A phenylalanine, set on a helix among several arginines, marks the binding site on this target, an HTH hxlR-type domain-containing protein from Alphaproteobacteria. The site also takes in a loop carrying a valine and two prolines. The binder is a 91-residue minibinder. All structures and binding effects here are model predictions, so experiments might show something different.

Target sequence: MLKRLSSRIADRLERGDVFEPRCPSREVMKHVTSSWGILALIALQSGTLRFSELRRKVNGVSERMLAQTLQQLEADGLVNRKSFPVVPPHVEYTLTPLGEEAAALVEALADWIEDRLPALRPSTSAPAA

Starting binder: SNPPIKNLRDALIDILAANDEYDKFEDLMKKIKAYVDAGDYKGLKQLLKDFIRKYMKYEEDEYELSVTDKGARLRIAGQNFYIDYSDEYNQ

Each step makes one or two swaps in the running best, which is initially the starting binder.

Q: What happens with D14Q in the binder's first helix and Y58F in a loop?

A: The variant ranks far worse. Binder D14 lies against target R50, S52 and H90 and hydrogen-bonds to S52, while binder Y58 touches target V87. The variant cannot be placed reliably on the target, and this step alone cannot separate the two swaps.

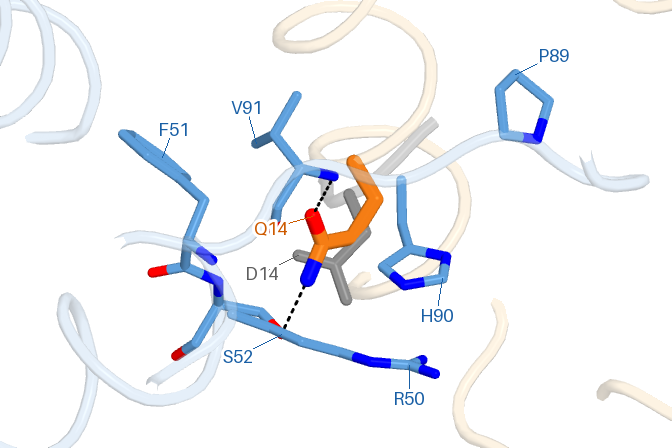
D14Q is shown with the old side chain in gray, the new one in orange, and target residues including R50, S52 and H90 in blue. Here and below, any dashes link polar atoms that lie close in one sampled model; the description keeps to bonds found in a majority of the models.

Q: How does M56Y, in the binder's third helix, fare?

A: It is predicted to bind more weakly. Both side chains meet target V87, P88 and P89, so the contacts do not explain the loss. Flexible methionine may fit this loop better than a rigid ring.

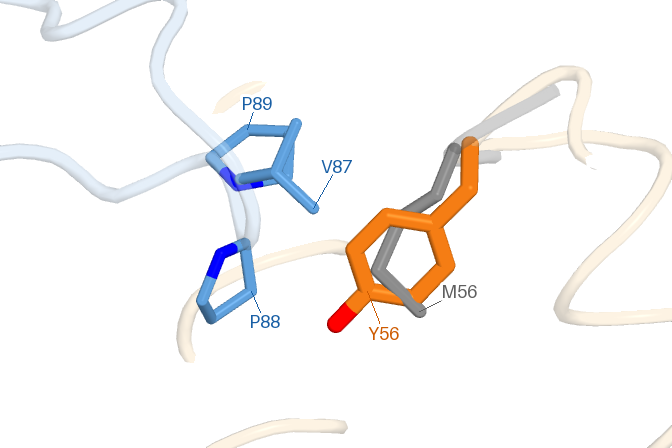
M56Y is shown beside target V87, P88 and P89.

Q: What follows from R9F in the first helix and F81D in the third strand?

A: A large predicted loss. R9F removes a positive charge near target R55, but neither new residue makes lasting contact. Binder F81 no longer covers target P88, and binder M56, A77 and Q79 all lose target V87. Replacing a ring with a charge may unsettle this nonpolar patch, though R9F could contribute.

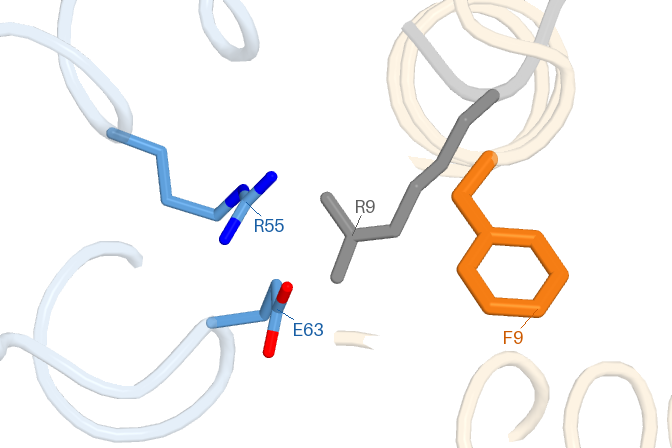
R9F appears with target R55 and E63.

Q: What do A18V in the first helix and F25W in the second do?

A: Together they rank worse. Binder V18 adds target V91 to its neighbors P89 and H90, and binder W25 adds a hydrogen bond to target E63, while binder D10 stops packing against target R56. Extra contacts need not mean a better fit.

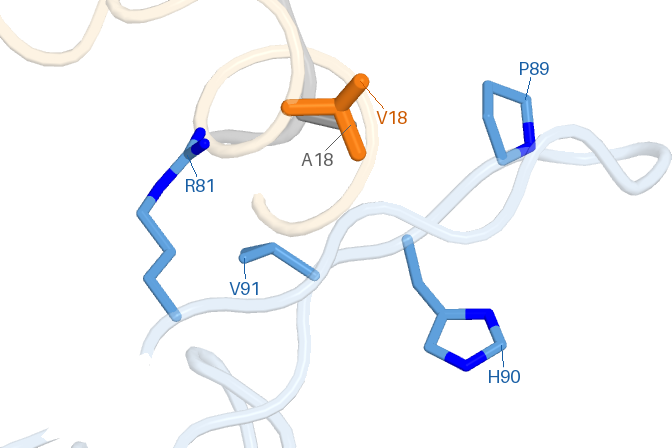
A18V is drawn with target R81, P89, H90 and V91.

Q: How does A17F, in the first helix, compare?

A: It is computed to be strongly unfavorable. The ring keeps alanine's contact with target F51 and reaches target A67, but binder D10, D14 and M56 lose packing against target R56, S52 and V87, respectively. Its bulk probably shifts how the binder sits.

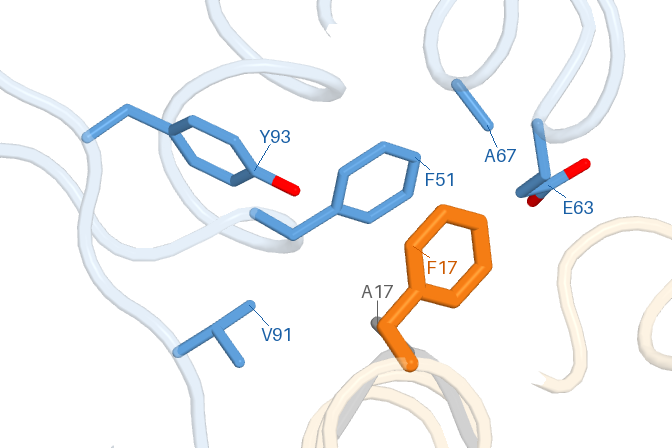
A17F is shown among target residues including F51, A67 and Y93.

Q: What is the effect of D14S alone?

A: The design ranks far worse, and no dependable bound arrangement emerges. Binder D14 hydrogen-bonds to both the backbone and side chain of target S52, close to the target's positive R50. Serine, like glutamine earlier, presumably cannot match that combination of charge and reach.

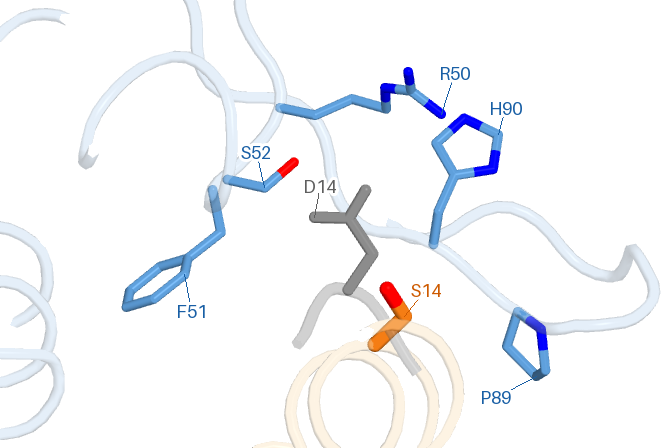
D14S appears with target residues including R50, S52 and H90.

Q: Where does I15T, in the first helix, leave the design?

A: It is predicted to bind more tightly, and T15 enters the running best. Isoleucine touches target P88 and P89, whereas threonine touches only P89. Binder I76 now reaches target P88 and binder I13 reaches target S52, although binder D10 and M56 lose packing against target R56 and P89. The smaller side chain may let its neighbors settle differently.

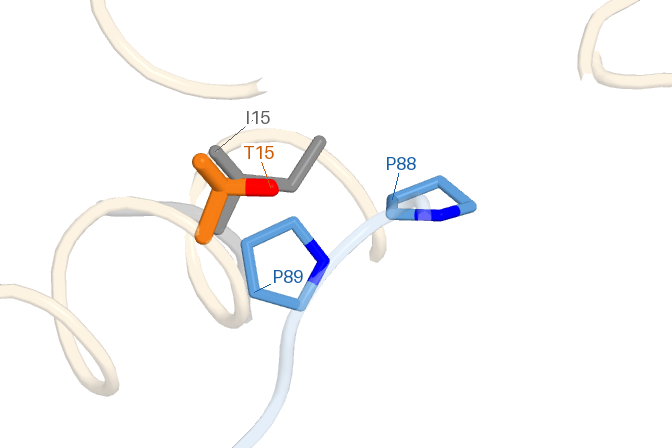
I15T is drawn beside target P88 and P89.

Q: What comes of I13L in the first helix with S86A in the fourth?

A: A predicted gain, and both swaps are carried forward. Binder L13 keeps isoleucine's contacts with target F51, S52 and E63 and adds R55. Binder position 86 has no lasting target contact before or after, so leucine's shape is the likelier cause, though it is not tested alone.

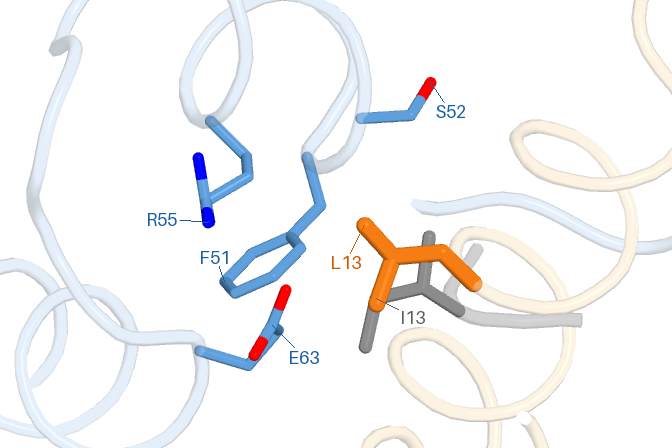
I13L is shown with target F51, S52, R55 and E63.

Q: How do A18I in the first helix and F81P in the third strand fare?

A: The pair is predicted to bind much worse. Binder I18 gains target S83, F84 and P85, but binder positions 56, 76 and 81 all lose target P88. Proline lacks a backbone NH and may distort the strand, while the larger I18 could also displace the target loop.

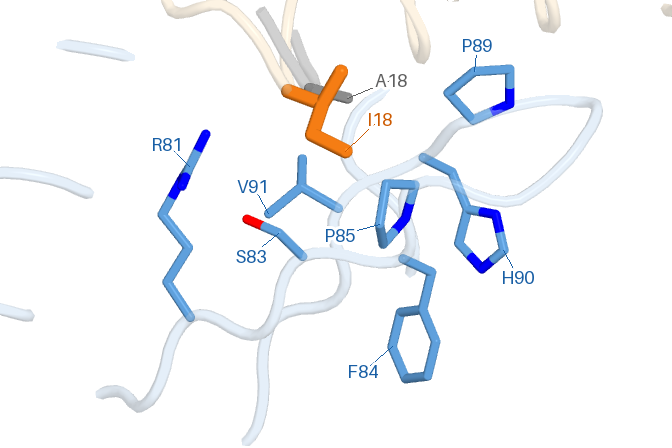
A18I appears among target residues including S83, F84, P85, P89 and H90.

Q: What about D23Y in the second helix together with F81S?

A: This ranks far worse. Binder D23 only grazes target R64, and tyrosine finds no stable partner. Binder S81 gives up target P88, while binder Q79 moves against P88 and loses its hydrogen bond to the target's V87 backbone. The missing ring is again a plausible, unproven cause.

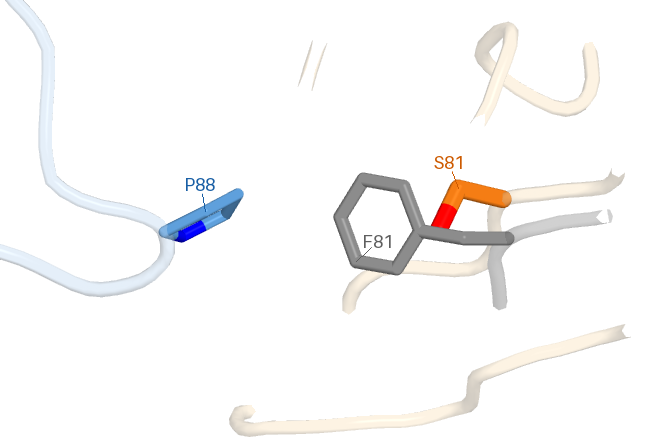
F81S is drawn with target P88.

Q: What does Y22P, in the second helix, do?

A: It ranks better and becomes the running best. By now binder Y22 touches target F51 and A67 and hydrogen-bonds to target R81 and Y93. Proline keeps only F51, but binder D23 now rests against target R64. Proline often suits the start of a helix, and may position this one well enough to outweigh the lost bonds.

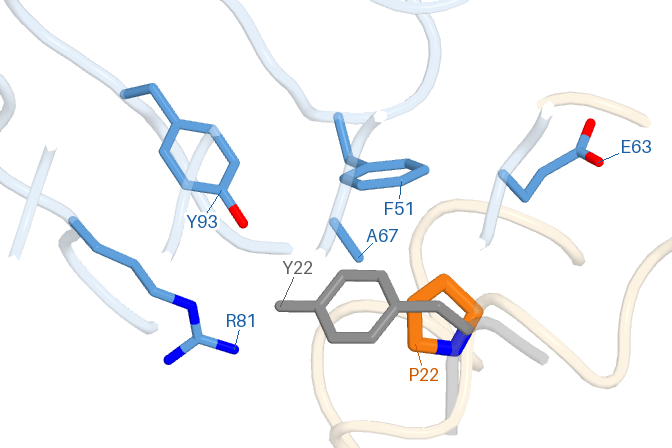
Y22P is shown with target F51, E63, A67, R81 and Y93.

Q: How does D23L combine with I76V in the second strand?

A: The combination brings a large predicted loss. Binder L23 still touches target R64 but cannot form aspartate's salt bridge. Binder V76 retains target V87 and P88, and binder T15 gains a backbone hydrogen bond with target P89. The lost charge and the shorter side chain at 76 may both matter.

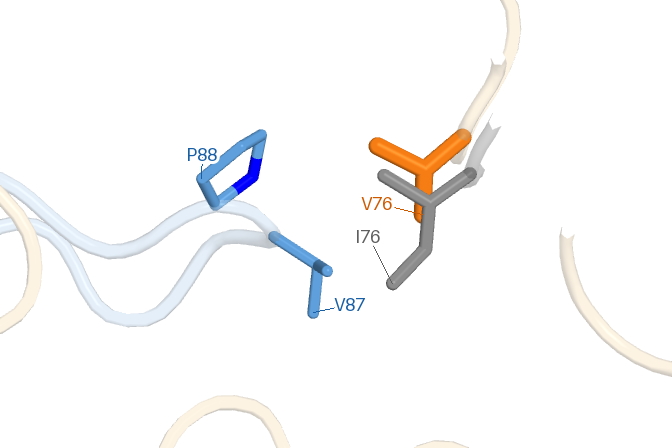
I76V appears beside target V87 and P88.

Q: And D23L with D20E, in the loop after the first helix?

A: That variant is predicted to bind more weakly. The salt bridge to target R64 disappears again, and binder E20 only brushes target R81, with which D20 forms a salt bridge. Glutamate keeps the charge, but its extra length seems to misplace it. Neither swap is isolated.

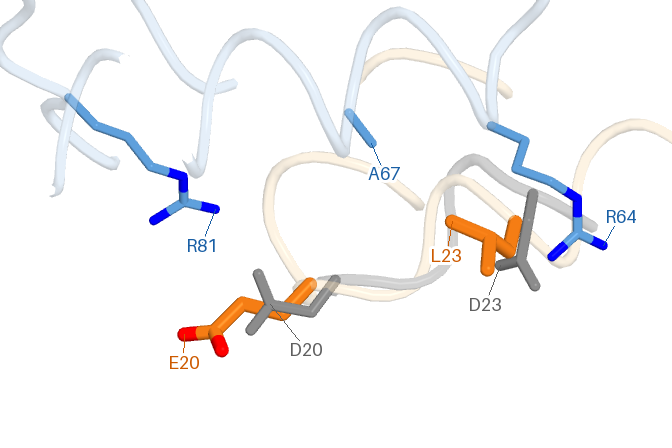
D23L and D20E are drawn with target R64, A67 and R81.

Q: What results from L13V in the first helix and F81M in the third strand?

A: The design ranks worse. Binder V13 falls short of target R55. Binder M81 keeps target P88, but binder Q79 loses its hydrogen bond to target V87. New contacts, including a salt bridge from binder R9 to target E63, apparently do not compensate.

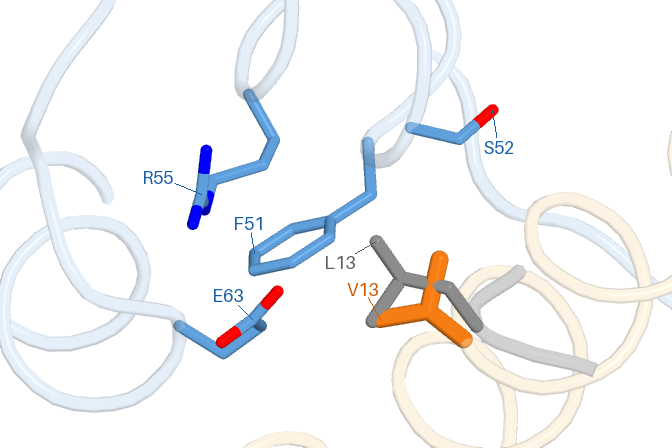
L13V is shown with target F51, S52, R55 and E63.

Q: How does D10L, in the first helix, turn out?

A: It is computed to be unfavorable. Leucine lies against target S52 and R56, but aspartate's salt bridge to R56 is gone. Nonpolar contact appears to be a poor substitute for charge pairing here.

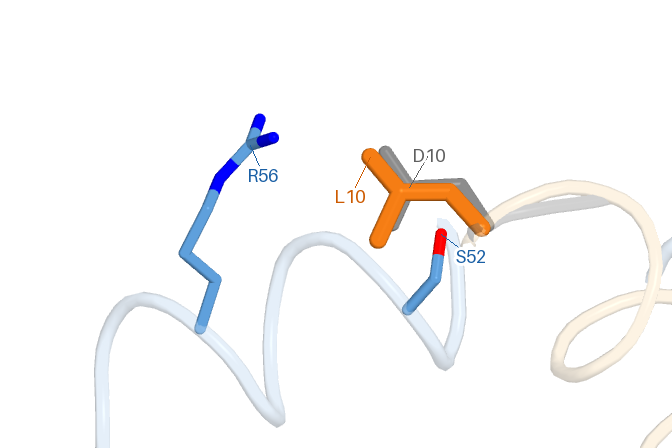
D10L appears with target S52 and R56.

Q: What happens with D14H, in the same helix?

A: It ranks far worse, and its position on the target is uncertain. Histidine is bulkier than aspartate and, like glutamine and serine, lacks its negative charge, so it probably cannot reproduce the fit at target S52.

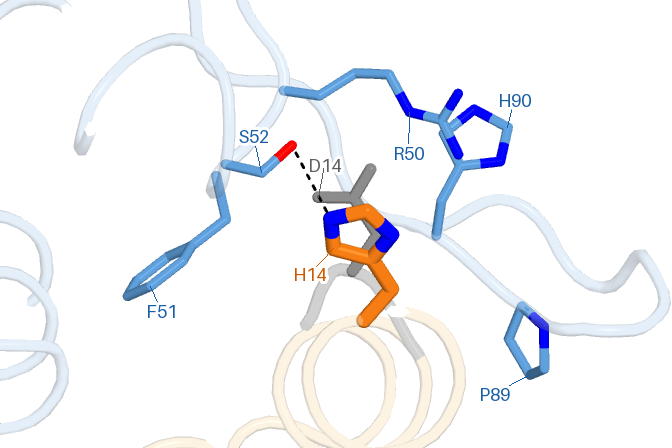
D14H is drawn among target residues including R50, S52 and H90.

Q: What is the effect of L13G, one residue earlier?

A: The variant is predicted to bind much more weakly. Leucine spans target F51, S52, R55 and E63, whereas glycine scarcely reaches F51, and binder P22 shifts from target F51 to A67. Glycine likely leaves a gap and may also loosen the helix.

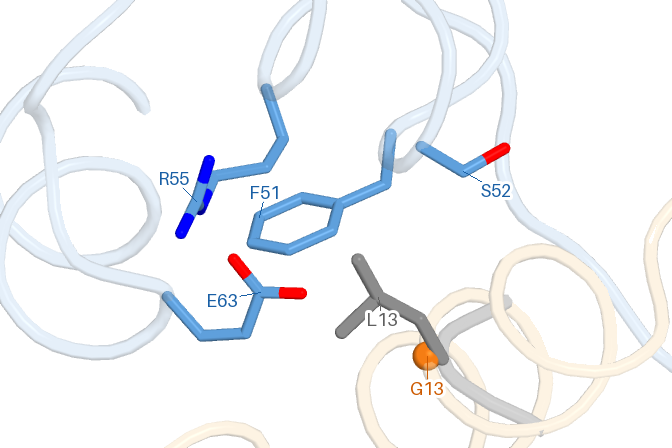
L13G is shown with target F51, S52, R55 and E63.

The best design overall carries I13L, I15T, Y22P and S86A. It ranks far better than the start, and its interface is predicted with confidence.

Final binder: SNPPIKNLRDALLDTLAANDEPDKFEDLMKKIKAYVDAGDYKGLKQLLKDFIRKYMKYEEDEYELSVTDKGARLRIAGQNFYIDYADEYNQ

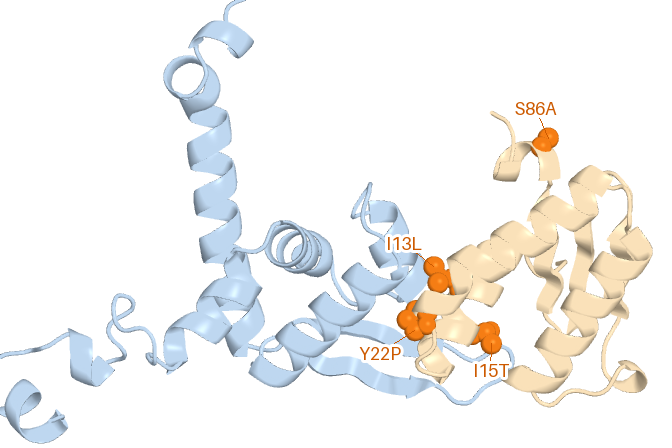
The final complex shows the target in pale blue and the binder in pale orange, with side chains that differ from the start as orange spheres.

The predictions favor a binder whose first helix places aspartate at 14 against target S52 and leucine at 13 across target F51, S52, R55 and E63. They prefer threonine to isoleucine at binder position 15, proline to tyrosine at 22, and alanine at 17 and probably 18. Binder aspartates at 10, 20 and 23 pair with target R56, R81 and R64, respectively, although only D10 is tested alone. Around target V87 and P88, the favored surface is nonpolar, built from binder M56, I76 and F81, with the evidence for the latter two coming from paired swaps.

The predictions disfavor replacing binder D14, shortening L13, adding bulk at 17 or a tyrosine at 56, and, less directly, removing the F81 ring. They also argue against trading a salt bridge with one of the target's arginines for nonpolar contact.